Client: What is the target, and where does the binder sit?

Consultant: It is a DUF4232 domain-containing protein from Micrococcaceae, possibly just one domain of it. A 112-residue nanobody sits against a patch of strands and adjoining loops. All structures and binding effects here are computed, not measured.

Client: These are the starting sequences, each numbered sequentially rather than by an antibody scheme.

Target: MQDQLGGGAAGSVYRTLRLTNTSEQTCTVEGYPGVSFVDAAGAQIGAPAAREDSAVVPLSVDPGSSVSAVLQQTNAQNYGEQCDLAPAAGLRVYPPGATDSIVLPQELPACSADSIVLMHVGPLQPAY

Starting binder: EVQLVESGGGLVQAGGSLRLSCVASGIIDNNIIMAWYRQPPGNERDWVATILYRNTYYADSVKGRFTVSRDNAKNTLYLQMNSLEPEDTATYYCWDLTRDIWGQGTLVTVSS

This is the structural model for those sequences.
Amino acid sequence: MQDQLGGGAAGSVYRTLRLTNTSEQTCTVEGYPGVSFVDAAGAQIGAPAAREDSAVVPLSVDPGSSVSAVLQQTNAQNYGEQCDLAPAAGLRVYPPGATDSIVLPQELPACSADSIVLMHVGPLQPAY
Amino acid sequence: EVQLVESGGGLVQAGGSLRLSCVASGIIDNNIIMAWYRQPPGNERDWVATILYRNTYYADSVKGRFTVSRDNAKNTLYLQMNSLEPEDTATYYCWDLTRDIWGQGTLVTVSS
Repeated sequence: MQDQLGGGAAGSVYRTLRLTNTSEQTCTVEGYPGVSFVDAAGAQIGAPAAREDSAVVPLSVDPGSSVSAVLQQTNAQNYGEQCDLAPAAGLRVYPPGATDSIVLPQELPACSADSIVLMHVGPLQPAY
Repeated sequence: EVQLVESGGGLVQAGGSLRLSCVASGIIDNNIIMAWYRQPPGNERDWVATILYRNTYYADSVKGRFTVSRDNAKNTLYLQMNSLEPEDTATYYCWDLTRDIWGQGTLVTVSS
């Protein structure tokens, strides 16, 4: 996406994860998506996103409608050698409570070290 | 749902070349991460190559010998395999990594 105000220094960027109901039936979702980096082979790299402590409410999602969560991503290169850098090919996203996932393309360095949490995710909210 | 069908497998001499194709029944555009895996007889599936946009990634064992490519207009993923060796013998699978959809596989046998 585009640069935001305050860009130019190493730090975090914020993205919106949009989940769209592509089925023909209304569904209910509640909670946080699971988000993790994956490498080119599809294997998880490092720790998954930590959950932001925010209010969680059930949402009804009609066909064609979406919900969204805010994802904060930190620059892996800020953590030095402890990070054990590894290239990610994308983000694996699980809807709350789901066993099915989708991988969104995103080529960024990630940290192999499980002790470093690069991402924080908020709960699902209504989306436009 | 997208379905994937591999073809192009067969018997080939060591040192030879083979080109595999994987045709998708649905759209595979630049946002879909596509990959090749292989399963040698009696072993687990091993990652071979991945393509995302114009970027390609290869397992060390095939780097320099195999080339992955895609033709989005034809919804087709390719694997060009050169300098084949007997250890390349395997069933090769096409994988839509983004949507976690696998093809049924095509057998490649490399004879010495």

The first round combines N31T, I33L and L97Y. In the binder's CDR1, N31 grazes target P105 and I33 rests on it, while L97 in CDR3 lies against target G42 and V103. Do these swaps loosen the binder's hold?

Consultant: Yes, the predicted hold is much reduced, so the starting design remains the current lead. The pose shifts: T31 and L33 meet target V103, and Y97 hydrogen-bonds to G42 and R92. Binder T98 loses its backbone-to-backbone bond with V103, and W95 leaves G42. Those losses may outweigh the gains, but no single swap can be blamed.

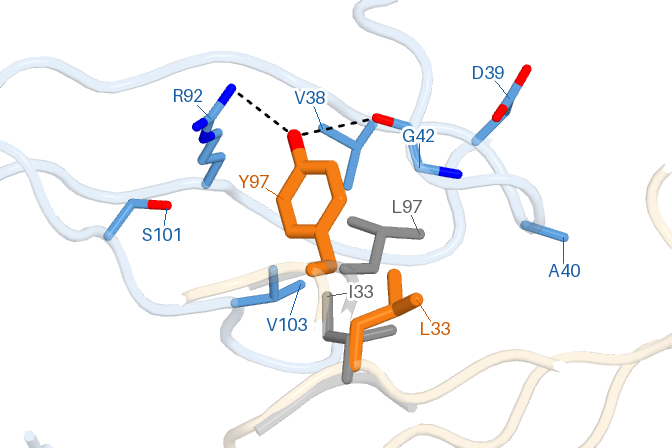
L97Y and I33L near target G42, R92 and V103, with the old binder overlaid on the new pose; old side chains are gray, new ones orange and target residues blue. Dashes in these pictures mark polar contacts in a single prediction; the text goes by what most predictions agree on, which may be fewer bonds.

Client: W95 in CDR3 lies against target G42. What happens to binding if we go with W95L?

Consultant: Predicted binding gets much weaker. L95 makes no lasting contact with the target. Glycine has no side chain to offer, so it probably takes a broad ring to reach and cover its backbone.

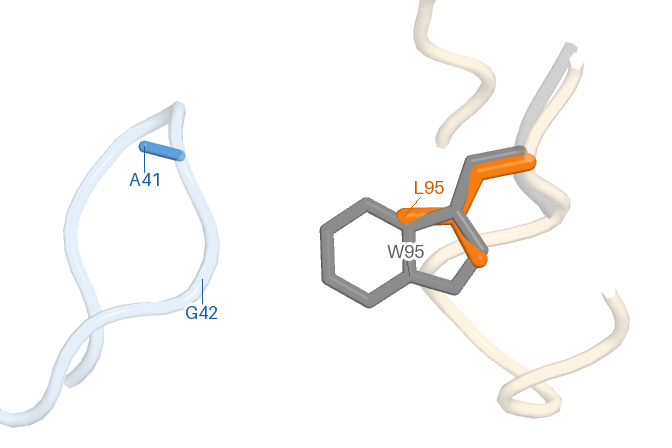
W95L beside target A41 and G42.

Client: L52 in CDR2 touches target P105 and E107. Does L52I reduce binding?

Consultant: No, it increases predicted binding, and this becomes the current lead. I52 keeps E107 and trades P105 for A89. Isoleucine is similarly hydrophobic but branches closer to the backbone, which may fit better in this pose.

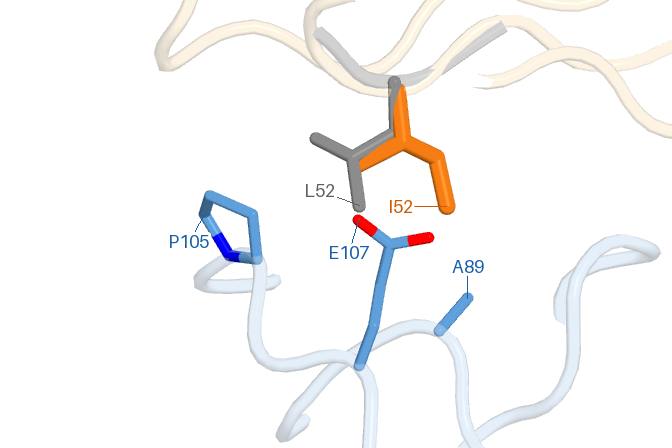
L52I among target A89, P105 and E107.

Client: T98 in CDR3 rests on target I102 and hydrogen-bonds to the V103 backbone, partly through its own backbone. Does T98N weaken the hold?

Consultant: Yes, the predicted hold drops sharply, with no reliable pose. Asparagine lacks threonine's methyl group and places its polar atoms farther out, which may not suit this arrangement along the strand.

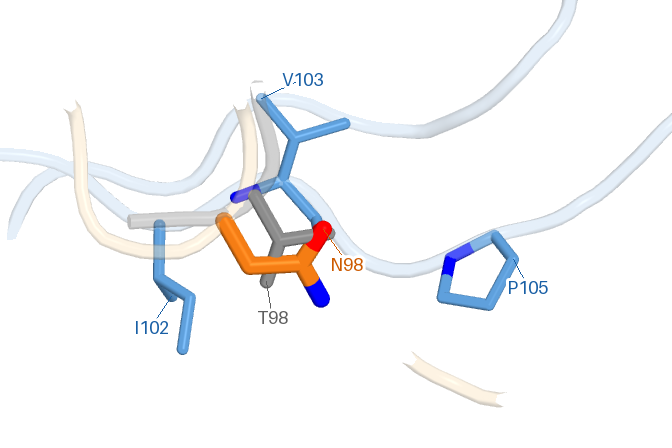
T98N overlaid on the earlier pose, near target I102, V103 and P105.

Client: Binder I33 sits on target P105. What happens if we go with I33Y?

Consultant: Binding is predicted to get far weaker, and the binder finds no convincing placement. The larger ring may be hard to accommodate with the rest of the interface as it stands.

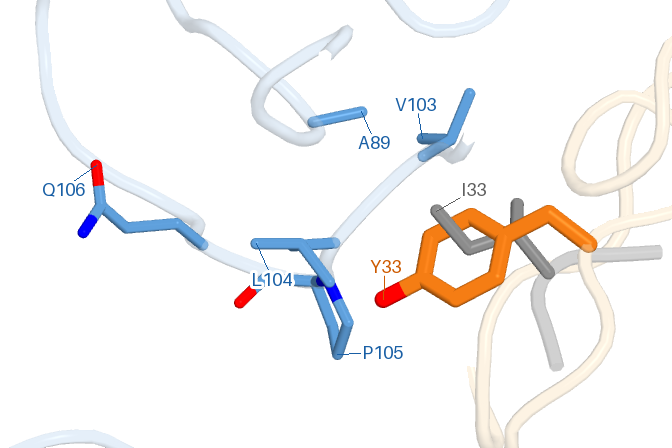
I33Y near target V103, L104 and P105.

Client: Y57 in CDR2 covers target A40 and hydrogen-bonds to E107. Does Y57D reduce binding?

Consultant: Yes, predicted binding falls steeply, and the pose becomes uncertain. Aspartate removes the ring and brings a negative charge toward a glutamate, so lost packing and repulsion are both plausible causes.

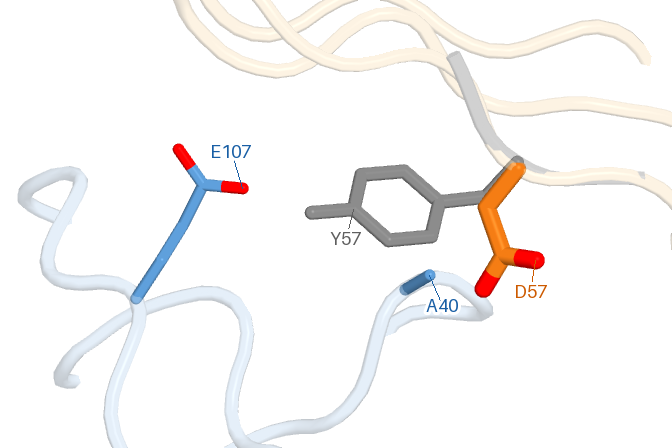
Y57D overlaid on the earlier pose, beside target A40 and E107.

Client: T50, also in CDR2, touches target A40 and hydrogen-bonds to its backbone. Does T50I loosen the binder's grip?

Consultant: Yes, the modelled grip is greatly reduced, and no dependable pose emerges. Isoleucine is bulkier and has no hydroxyl, so it probably leaves that backbone group without a partner.

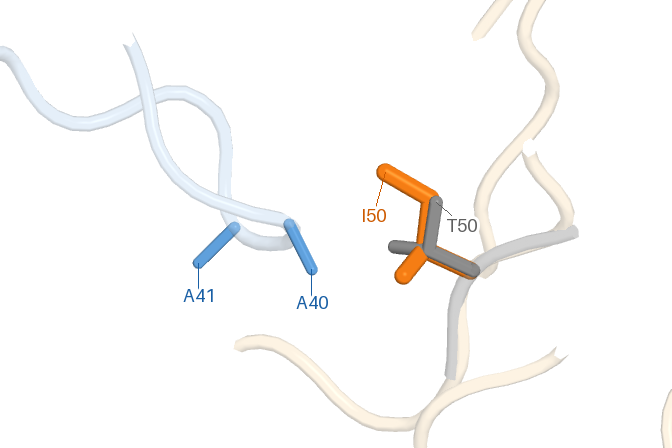
T50I overlaid on the earlier pose, next to target A40 and A41.

Client: In the current lead, I33 touches target P105, I52 touches A89 and E107, and T98 lies along I102 and V103. What happens if we go with I33Y, I52L and T98N together?

Consultant: Predicted binding improves, and all three swaps carry forward into the current lead. The pose shifts. Y33 hydrogen-bonds to the target backbone from D39 to G42 and lies against G42 and V103. The restored L52 meets V103 and P105, while N98 pairs its backbone with S101.

I33Y and T98N each scored poorly alone, so the swaps seem to depend on one another, perhaps because together they permit the new pose. None can take the credit individually.

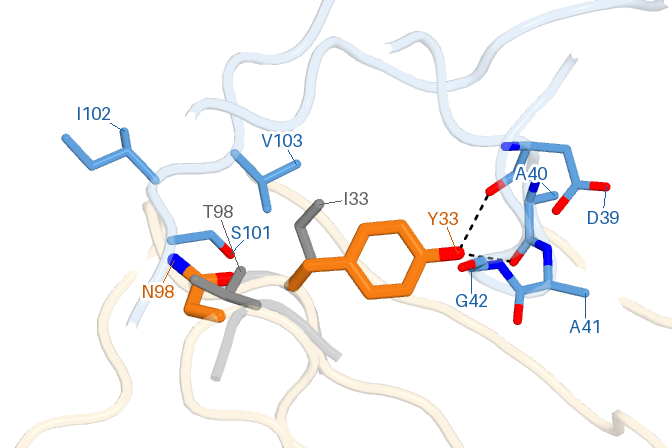
I33Y and T98N near target D39 to G42 and S101 to V103, with the old binder overlaid on the new pose.

Client: Y53 in CDR2 now leans on target P105. Does Y53M reduce binding?

Consultant: No, it increases predicted binding and gives us the current lead. M53 touches both V103 and P105, suggesting that a flexible hydrophobic chain follows this surface better than a rigid ring. Binder N31 also settles against I102 and V103 and hydrogen-bonds to the V103 backbone, although Y33 gives up its contacts with A40 and G42.

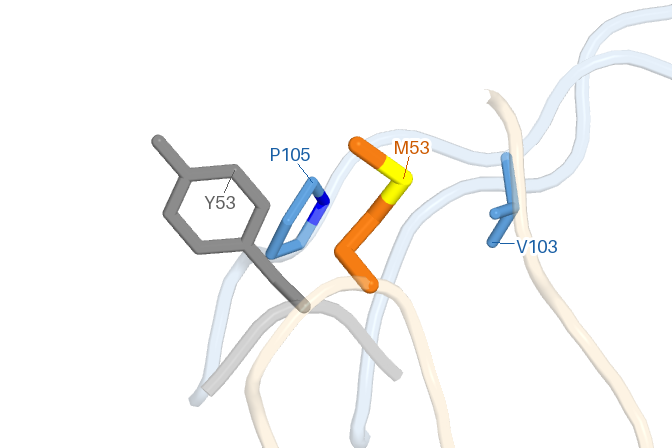
Y53M beside target V103 and P105.

Client: Binder Y33 now touches target V38 and V103 and hydrogen-bonds to the D39 backbone. Does Y33L weaken the hold?

Consultant: Yes, the predicted hold is reduced. L33 keeps only V103, and binder N31 loses its contacts, though W95 and L97 gain some. In this pose, tyrosine's reach and hydroxyl seem to supply something that hydrophobicity alone cannot.

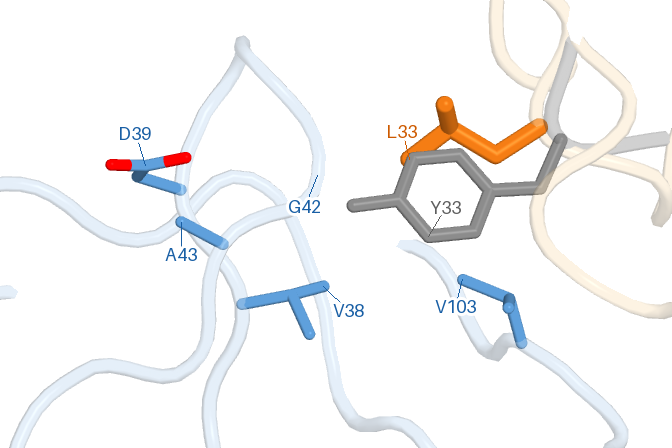
Y33L near target V38, D39 and V103.

Client: Binder L97 rests on target G42. What happens to binding if we go with L97W?

Consultant: It gets much weaker in the prediction, with no trustworthy pose. The double ring may be too large for the space beside the target's loop.

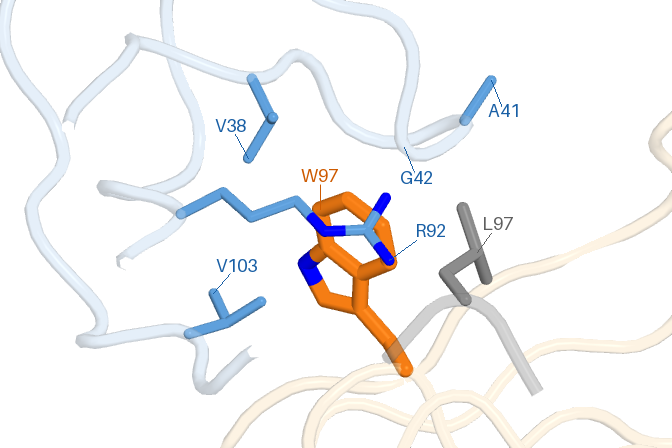
L97W near target V38, G42, R92 and V103.

Client: Does L97F, at that same contact with G42, reduce binding?

Consultant: Yes, the computed reduction is large. F97 touches more of the target, namely V38, G42, R92 and V103, and binder Y33 regains A40 and G42. But N31 comes away from I102 and V103. A ring here may disturb the fit nearby, and extra contacts need not mean a better design.

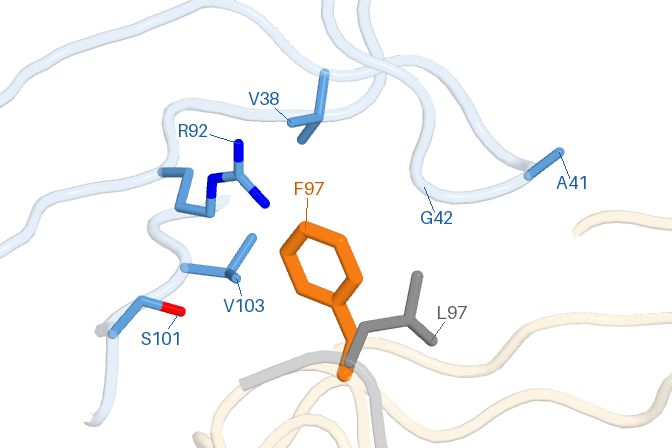
L97F among target V38, G42, R92 and V103.

Client: Binder L52 sits against target A89, V103 and P105. Does L52R reduce how well the binder holds on?

Consultant: Yes, the expected hold is far poorer. The binder takes a different pose, where its R52 forms a salt bridge with the target's E52, hydrogen-bonds to S54 and touches P123. A long, charged side chain probably cannot settle on the hydrophobic patch that leucine covers.

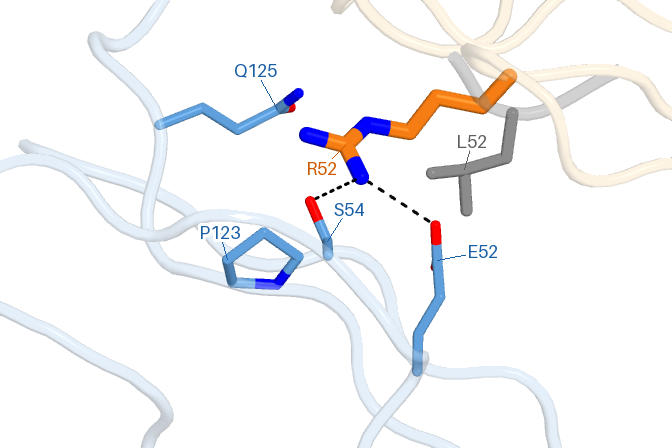
L52R near target E52, S54 and P123, with the old binder overlaid on the new pose.

Client: Binder N98 lies against target S101, with backbone and side-chain hydrogen bonds. What happens if we go back to threonine with N98T?

Consultant: Predicted binding gets far weaker, and the placement becomes unreliable. Threonine is preferred in the earlier pose, but its short, branched side chain may not reproduce asparagine's bonds to S101. The better residue appears to depend on its neighbors.

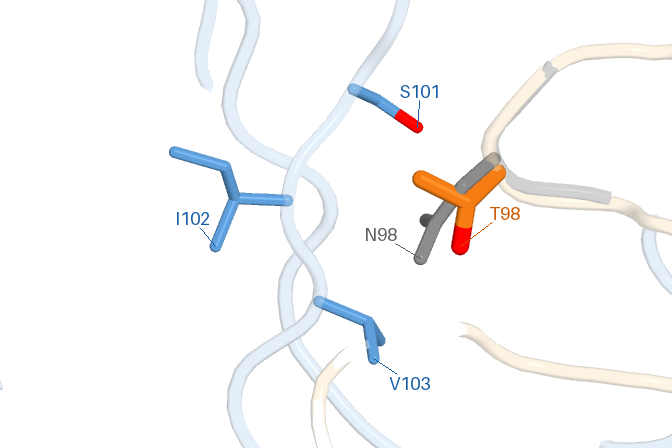
N98T overlaid on the earlier pose, near target S101, I102 and V103.

Client: I32 in CDR1 only brushes target V103. Does I32T reduce binding?

Consultant: Yes, predicted binding drops a great deal. T32 has no persistent target contact, and binder N31 loses I102 and V103 while Y33 regains A40 and G42. Such a faint original contact doesn't explain so large a drop. Isoleucine may help to shape CDR1.

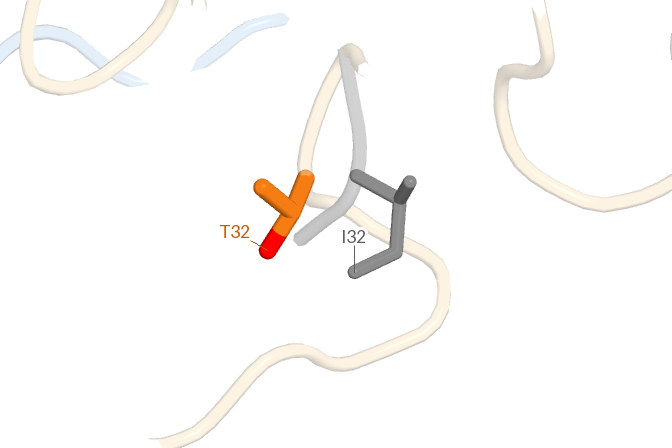
I32T, with no target residue close enough to be drawn.

Client: Does N98G, at the binder position bonded to target S101, loosen the hold?

Consultant: Yes, the predicted hold is greatly reduced. G98 keeps the backbone pairing with S101 but loses the other contacts there. Binder N31 again lets go, despite new backbone bonds from Y33 to the target's loop. Asparagine's side chain probably helps anchor CDR3, and glycine may also make it too flexible.

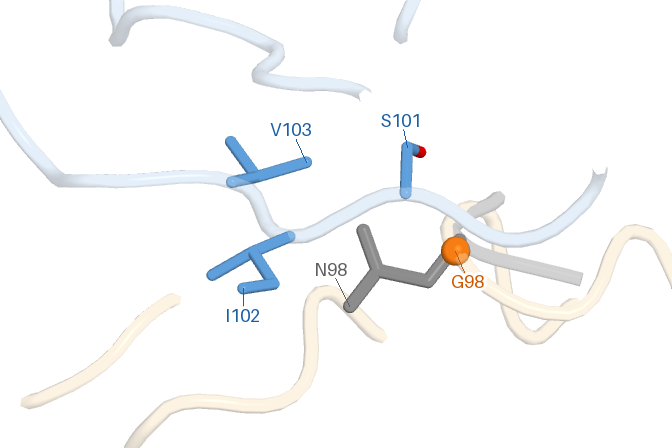
N98G near target S101, I102 and V103.

Client: Which design comes out best overall?

Consultant: The one from round nine, which differs from the start by I33Y, Y53M and T98N. Its predicted binding is far better than the starting design's, and its interface is modelled with confidence.

Final binder: EVQLVESGGGLVQAGGSLRLSCVASGIIDNNIYMAWYRQPPGNERDWVATILMRNTYYADSVKGRFTVSRDNAKNTLYLQMNSLEPEDTATYYCWDLNRDIWGQGTLVTVSS

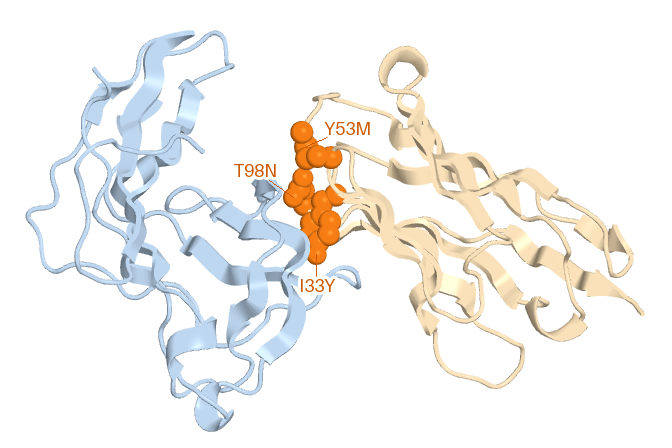
The whole final complex, with the target pale blue, the binder pale orange and side chains that differ from the start as orange spheres.

Client: So what does this target want from a binder?

Consultant: The predictions favor hydrophobic cover over target A89, V103 and P105, supplied by leucine at binder position 52 and flexible methionine at 53. They also favor polar partners for exposed target backbone: binder Y33 for D39, T50 for A40, N31 for V103 and N98 for S101. Y33 and N98 are favored together, in the shifted pose.

Binder Y57 offers a ring to target A40 and A89 and a hydrogen bond to E107. Framework Y37 and W47 meet the target's loop around A41, though neither is varied here. Leucine is preferred at binder 97, against G42, and I32 and W95 look worth keeping despite little direct contact in the final design.

The predictions disfavor aromatic rings at binder 97, arginine at 52, aspartate at 57, losing the hydroxyl at 50, and shrinking 33 or 98 in the final pose. They also caution against discarding a swap for good, since one that fares badly alone can belong to a better combination.